Designing an antibody Fv against an archaeal L7Ae family protein

The binder covered a surface of helices and loops with two main features: a charged patch at the start of one helix, and a loop in which neighbouring arginines led into a proline and a phenylalanine. This surface belonged to a ribosomal L7Ae/L30e/S12e/Gadd45 family protein from a Candidatus Woesearchaeota archaeon.

Target sequence: MAKPSDESGEIKKLLDAGKLVVGTDRTMKHLKNGSAKKVFLSKNVSQETHADVERYARLGGVDVVHAQLTSDEFGALCRRPFGISVLSVAKE

Starting Fv: VH: EVQLVESGGGLIQPGGSLRLSCVVSGFTSSLYADSWIRQAPGKGLEWVSVIAHYGSTNYADSVKGRFTISRDSSQNTLYLQMNSLRAEDTAVYYCARLSEYSNAWGQGTLVTVSS VL: DIQMTQSPSPLSASVGDRVTITCQASQDISYNLNWYQQKPGKAPKLLIHDADILQAGVPSRFSGSGSGTDFTFTISSLQPEDIATYYCQQFDGGTLTFGGGTKVEIK

Structure prediction before any mutation:
């Protein structure tokens, strides 16, 4: 069967290293500036947010991962009391 | 647009109990947290409590063991049960709904704890 | 608990001045910080979320910067309607503590 997803481990390592960009608005800012390297979308991301991210990610050649974690799981992993739909990694 | 209306404030003696309600109306499409914040007359904002979307709760040290935050099953009403009230709990109490994009606040309800 | 130290308090400035308010967190909170404006008798209004992201409808003269422990809120050109008290609020790790506030007055 399919392997368990490892994006939660990858995300946690990025968060602990201070390399994770949290939230839709900050990620979109990085995508529009060409400074995003990789984007994670929550399992239940809205179609609107998904379409916006994909549009700018395609223009910039940015990898987009549609994660197995829901927005509330992203929120909990990132120590937020609310849901988070989008995470990203900035270029160095 | 989200609207929040607090109720249940009033005058209470020290040691008493009071339950605040916050009715939430309007569309909320994202996963949110709900919080109580208070402001004593002439003073700054003080966080009181939060209930996360996934149900976990947290409290300011000044109210731990005395106050309890909860929501009804419909998520339309937020509560703050306040026990063992003290004079220093006197404040306007606001409820707020928080998300990654925005915060909606109520107009506040006054709680006065006085002999 | 994470402590938020906000300065100055109070602050007097003239119309047209650049106003700078700072918040310092007692530990690294990344960019998990909001800025609010509160006018007398009103509930606080969110101006900036996640340290530097301006809320929709908020004038561009407002801005924020910083990450980690040191954060700055700036009004590039103070207007009469900006008379208010400004608060930072951290939202790292399940608590939501506020700074002590900065009352901005016209001198």
């Amino acid at each position: 069967m399919a392997k368990p997803s490892d994006e939660s481990g990858e995300i946690k390592k990025l968060l602990d290293a201070g390399k994770l960009v949290v939230g839709t608005d900050r990620t979109m800012k990085h995508l529009k500036n060409g400074s995003a390297k990789k984007v994670f979308l929550s399992k239940n991301v809205s179609q609107e947010t998904h379409a916006d991210v994909e549009r700018y990610a395609r223009l910039g050649g940015v990898d987009v991962v549609h994660a197995q974690l829901t927005s509330d799981e992203f929120g909990a992993l990132c120590r937020r009391p609310f849901g988070i739909s989008v995470l990203s990694v900035a270029k160095e | 647009e989200v609207q929040l209306v607090e109720s249940g404030g009033g005058l209470i003696q020290p040691g008493g109990s009071l339950r605040l309600s916050c009715v939430v109306s309007g569309f909320t499409s994202s996963l949110y947290a709900d919080s109580w914040i208070r402001q004593a007359p002439g003073k700054g904002l003080e966080w009181v409590s939060v209930i996360a979307h996934y149900g976990s709760t947290n409290y300011a040290d000044s109210v731990k063991g005395r106050f309890t935050i909860s929501r009804d099953s419909s998520q339309n009403t937020l509560y703050l049960q306040m026990n063992s009230l003290r004079a220093e709990d006197t404040a306007v109490y606001y409820c707020a709904r928080l998300s990654e994009y925005s915060n909606a606040w109520g107009q506040g309800t006054l709680v006065t704890v006085s002999s | 608990d994470i402590q938020m130290t906000q300065s100055p308090s109070p602050l007097s400035a003239s119309v047209g001045d650049r106003v700078t308010i700072t918040c310092q967190a007692s530990q690294d909170i990344s960019y998990n910080l909001n800025w609010y404006q509160q006018k007398p008798g009103k509930a606080p209004k969110l101006l900036i979320h996640d340290a530097d992201i301006l809320q929709a409808g908020v004038p561009s003269r407002f801005s924020g910067s910083g990450s980690g422990t040191d954060f700055t809120f700036t009004i590039s050109s103070l207007q009469p309607e900006d008379i208010a008290t400004y608060y930072c609020q951290q939202f790292d790790g399940g608590t939501l503590t506020f700074g002590g506030g900065t009352k901005v007055e016209i001198k």

All structures and binding outcomes described here came from computational prediction, not measurement. Residues were numbered sequentially along each chain, not by an antibody scheme. Those marked heavy or light belonged to the binder, and all others to the target.

At the start, CDR-L2 lay over the charged patch of Asp25, Arg26 and Lys29, while the heavy CDRs and CDR-L3 surrounded the loop from Arg79 to Ser85. Each variant was built on and compared with the template, meaning the best design up to that point.

The first variant combined heavy L31R, heavy L98N and light D92Q. Heavy Leu31 had rested against Ser71 and Gly83, heavy Leu98 had grazed Phe82, and light Asp92 had formed a salt bridge with Arg79. The combination was predicted to be deleterious and was dropped. Heavy Arg31 kept a backbone hydrogen bond to Gly83 and paired with Asp72, but the leucine's packing disappeared, and light Gln92 made no stable contact. The new salt bridge perhaps failed to repay these losses, though no single substitution could be blamed.

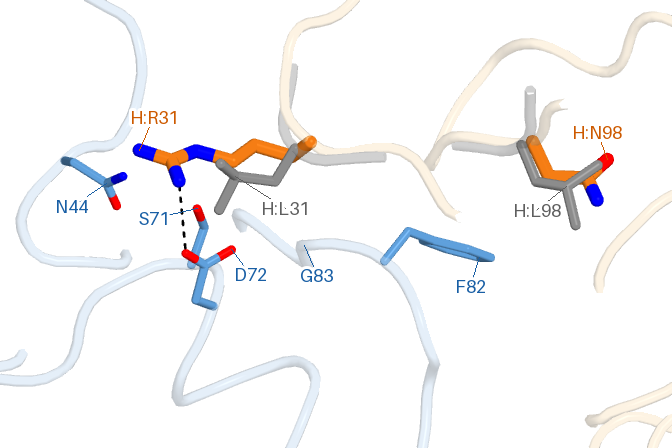
Heavy L31R and L98N are shown with target Ser71, Asp72, Phe82 and Gly83, with old side chains in gray, new ones in orange and target residues in blue. The close-ups each come from a single predicted structure, whose polar contacts are dashed; only those that persist from model to model count as bonds in the text.

Heavy S99Q lengthened a CDR-H3 serine that had only brushed Phe82. The result was a predicted loss, and the template stood. The glutamine engaged Phe82 no better, while hydrogen bonds vanished between heavy Glu100 and the Ser85 backbone and between heavy Tyr101 and Thr24. The longer side chain may have displaced its neighbours in the loop.

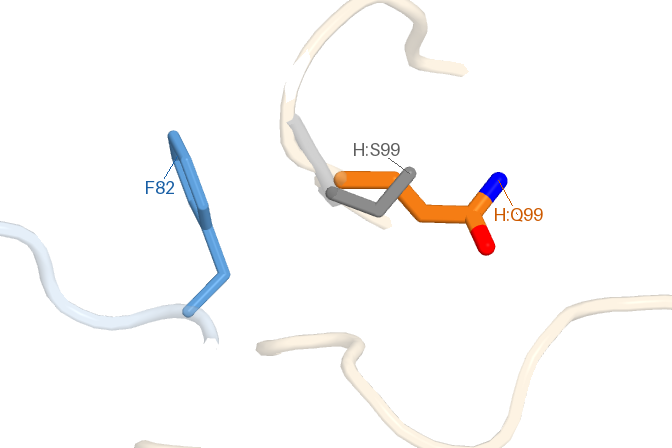
Heavy S99Q is shown with target Phe82.

Light D50K reversed the charge of a CDR-L2 residue whose backbone had hydrogen-bonded to Arg26. It was predicted to be strongly deleterious and was discarded. The complex could not be modelled reliably, so no new contacts could be read. A plausible cause was repulsion between the lysine and Arg26.

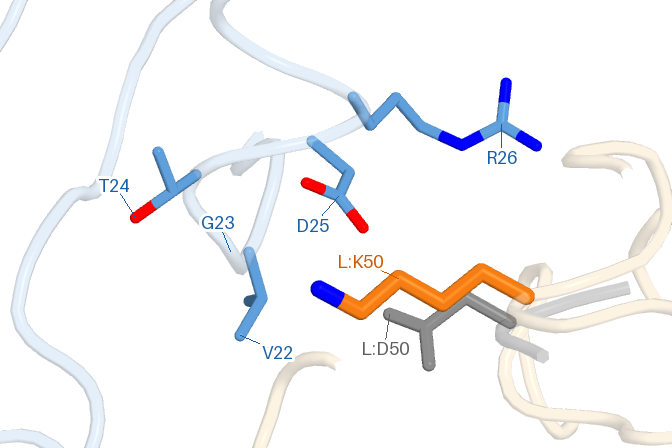
Light D50K is shown with target residues Val22 through Arg26.

Light I53F put an aromatic ring where an isoleucine had lain against Asp25 and Arg26. This brought a predicted gain, and the variant became the template. The phenylalanine kept those contacts and also reached Lys29. Arginine and lysine carry their charges on long hydrocarbon stems, and a broad ring probably covered these more fully.

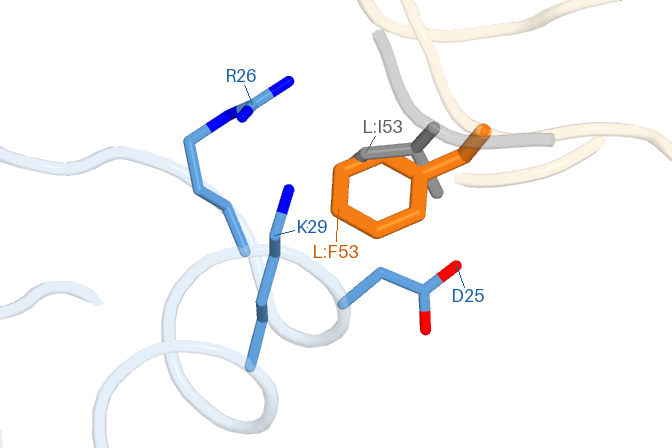
Light I53F is shown with target Asp25, Arg26 and Lys29.

Heavy A52M was tried together with light G93D and G94E. In the template, the alanine had made only glancing contact with Pro81, as had the glycines with Arg79. The set was predicted to be neutral and was not kept. Heavy Met52 settled against Pro81 and light Glu94 against Arg79, while light Asp93 found no lasting partner. Heavy His53 gained contacts, but heavy Val50 left Pro81 and light Phe91 left Phe82, so gains and losses may have cancelled.

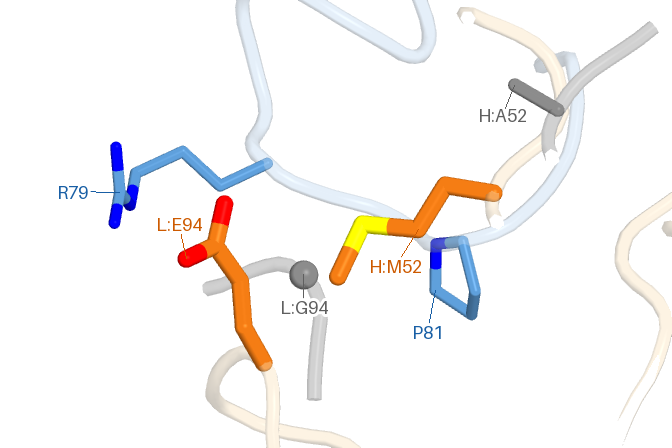
Heavy A52M and light G94E are shown with target Arg79 and Pro81.

In CDR-H1, heavy A33P replaced an alanine that had nestled against Pro81 and Phe82. A predicted loss followed, so the alanine stayed. The proline held no consistent contact, and heavy Leu31 lost its backbone hydrogen bond to Gly83 along with the packing it had in this template against Ser71 and Asp72. Proline restricts the backbone and lacks an amide hydrogen, so it likely distorted the loop.

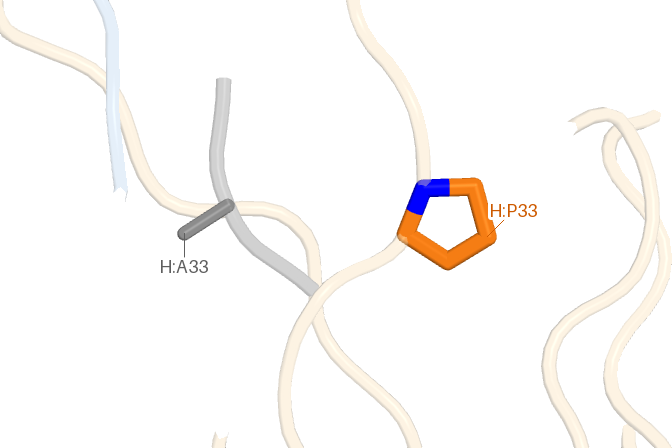
Heavy A33P is shown with the old binder laid onto the new pose and no target residue near enough to draw.

Light D52Y exchanged an aspartate that had formed salt bridges with Arg26 and Lys29 for a tyrosine. The predicted loss was large, and the variant was set aside. The tyrosine scarcely reached either residue, and heavy Leu31 and heavy Val50 lost packing elsewhere. Unlike the adjacent light position 53, this site appeared to need charge pairing that a ring could not supply.

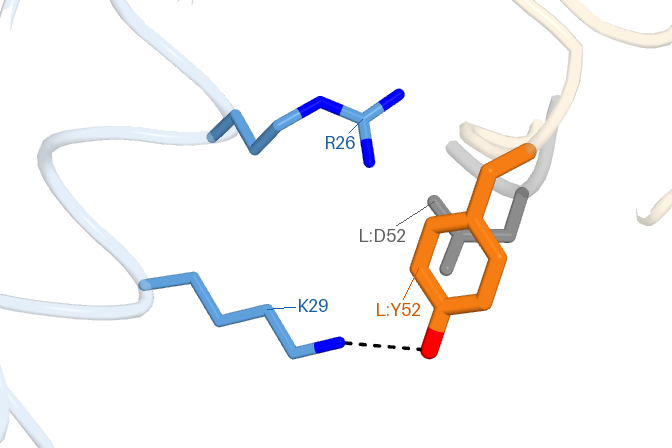
Light D52Y is shown with target Arg26 and Lys29.

Light F53V shrank the side chain that had spanned Asp25, Arg26 and Lys29. It was predicted to be deleterious, and the phenylalanine remained. Valine touched only Arg26. With both isoleucine and valine falling behind phenylalanine, reach across the patch seemed to matter more than hydrophobicity alone.

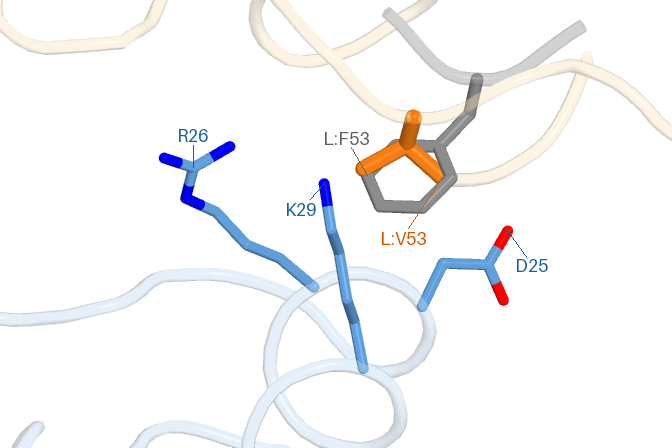
Light F53V is shown with target Asp25, Arg26 and Lys29.

Light A51G removed the methyl group from a residue at the fringe of Arg26. The prediction was essentially unchanged, and the template was retained. The glycine made no persistent contact, and heavy Leu31 lost its contact with Asp72 and its hydrogen bond to Gly83 without evident cost. The methyl group probably contributed little.

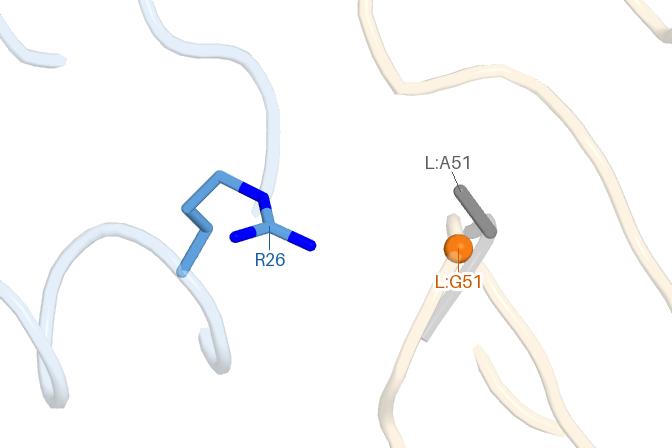
Light A51G is shown with target Arg26.

In CDR-H2, heavy H53S replaced a histidine that, in this template, had only skimmed Asp72 and Pro81. The substitution was predicted to be beneficial and was carried forward. The serine hydrogen-bonded to Asp72, and both its side chain and its backbone bonded to the backbone of Pro81, although heavy Leu31 no longer leaned on Asp72. A small hydroxyl side chain apparently fitted where the bulkier imidazole had been poorly placed.

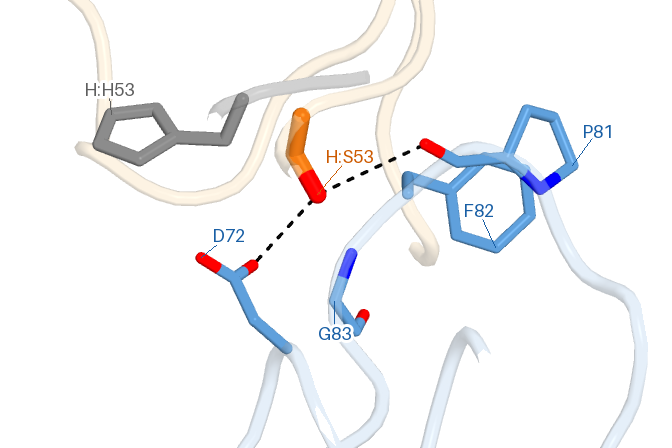
Heavy H53S is shown with target Asp72, Pro81, Phe82 and Gly83.

Light D52P placed a proline at the aspartate that had bridged Arg26 and Lys29. This gave a predicted loss and was not adopted. The salt bridges were gone, leaving a faint contact with Arg26, and light Phe91 slipped off Phe82. Tyrosine and proline differ greatly in shape, so the missing negative charge was the likeliest shared cause.

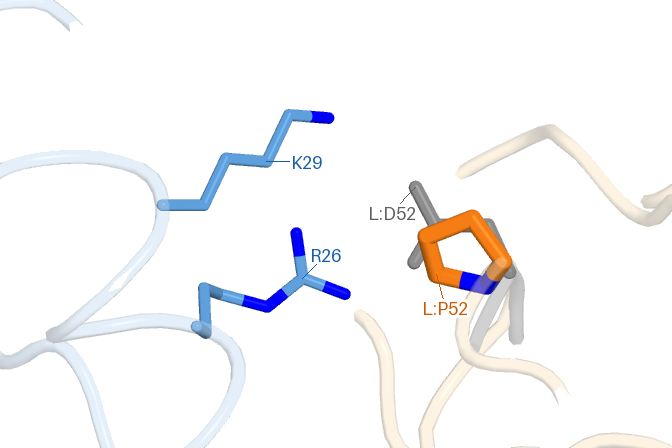
Light D52P is shown with target Arg26 and Lys29.

Another variant joined heavy S99T with light N32S and F91E. Heavy Ser99 had been marginally in touch with Phe82, light Asn32 had hydrogen-bonded to Arg80, and light Phe91 had pressed against Arg80 and Phe82. Together they produced a predicted gain, and all three entered the template. Heavy Thr99 stayed at the edge of Phe82, light Ser32 kept the bond to Arg80, and light Glu91 packed against Phe82 alone. New salt bridges arose at unchanged residues, linking light Asp50 to Arg26 and light Asp92 to Arg80. Better charge pairing may therefore have explained the gain, but none of the substitutions was tested alone.

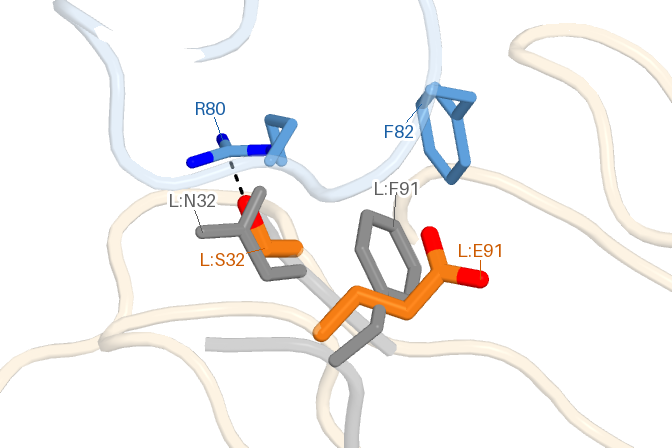
Light F91E and N32S are shown with target Arg80 and Phe82.

Heavy A52S added a hydroxyl to an alanine that by now sat against Pro81. It was predicted to be neutral, and the alanine was kept. The serine made the same contact, while heavy Tyr54 lost its own with Pro81. Either small side chain seemed to fit.

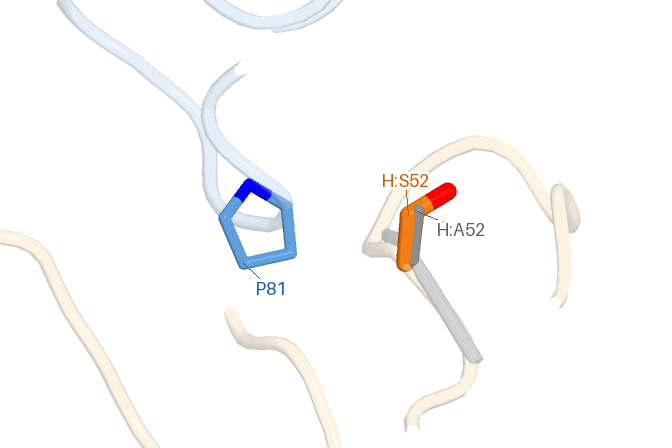
Heavy A52S is shown with target Pro81.

Heavy S30R altered a CDR-H1 serine that had no regular contact with the target. Neither gain nor loss was predicted, leaving the template as it was. The arginine also stayed clear of the target, which presumably made its size and charge unimportant.

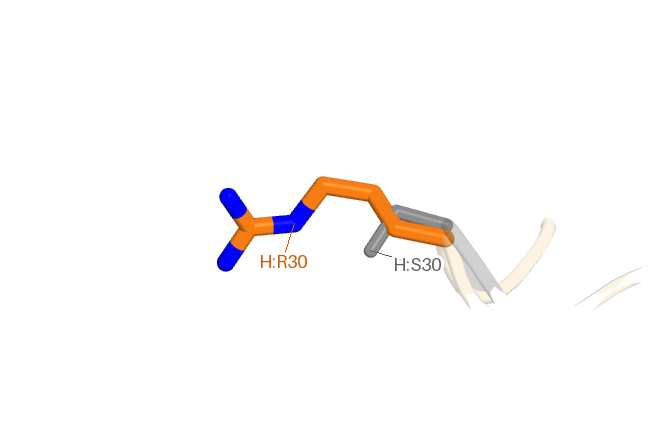
Heavy S30R is shown with no target residue near enough to draw.

Heavy Y54A truncated a tyrosine that had covered Asp72, Ala76 and Pro81 and hydrogen-bonded to the Arg80 backbone. The variant was predicted to be neutral and was not taken up. The alanine retained only the contact with Asp72, and heavy Val50 came away from Pro81. The contacts did not explain this tolerance, a reminder that a well-connected residue need not be essential.

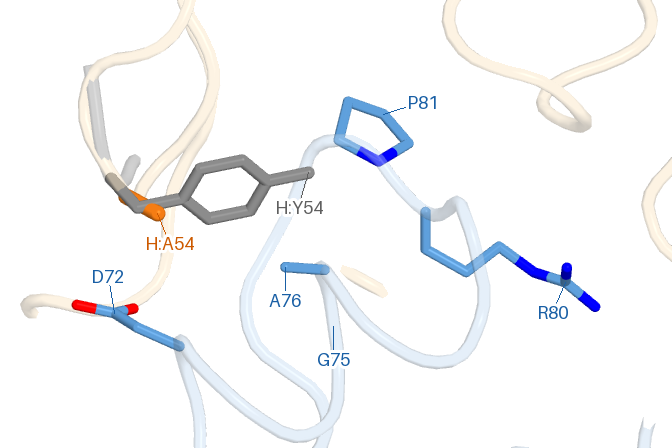
Heavy Y54A is shown with target Asp72, Gly75, Ala76, Arg80 and Pro81.

The best design overall carried heavy H53S and S99T with light N32S, I53F and F91E. It showed a large predicted gain over the start, and its interface was modelled with confidence.

Final Fv: VH: EVQLVESGGGLIQPGGSLRLSCVVSGFTSSLYADSWIRQAPGKGLEWVSVIASYGSTNYADSVKGRFTISRDSSQNTLYLQMNSLRAEDTAVYYCARLTEYSNAWGQGTLVTVSS VL: DIQMTQSPSPLSASVGDRVTITCQASQDISYSLNWYQQKPGKAPKLLIHDADFLQAGVPSRFSGSGSGTDFTFTISSLQPEDIATYYCQQEDGGTLTFGGGTKVEIK

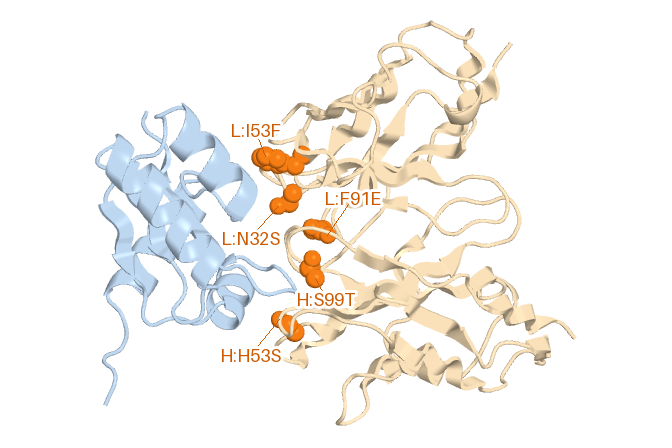
The whole final complex is shown with the target in pale blue, the binder in pale orange and the side chains that differ from the start as orange spheres.

Against this target, the predictions favored an acidic light chain facing the basic residues: light Asp50 and Asp52 at the patch holding Arg26 and Lys29, and light Asp92 at Arg79 and Arg80. They also favored a broad ring at light position 53 and a small hydrogen-bonding side chain at heavy position 53. Heavy Thr99, light Ser32 and light Glu91 were supported only as a set. Heavy Glu100 and Tyr101 held Thr24, and light His49 held Asp25, in both the starting and final models, but these were never varied.

The changes to avoid, by the same predictions, were above all a positive charge at light position 50 and loss of the acid at light position 52, followed by a smaller side chain at light position 53, proline in place of heavy Ala33 and glutamine at heavy position 99. Heavy positions 30, 52 and 54 and light position 51 accepted the substitutions tried, without predicted benefit.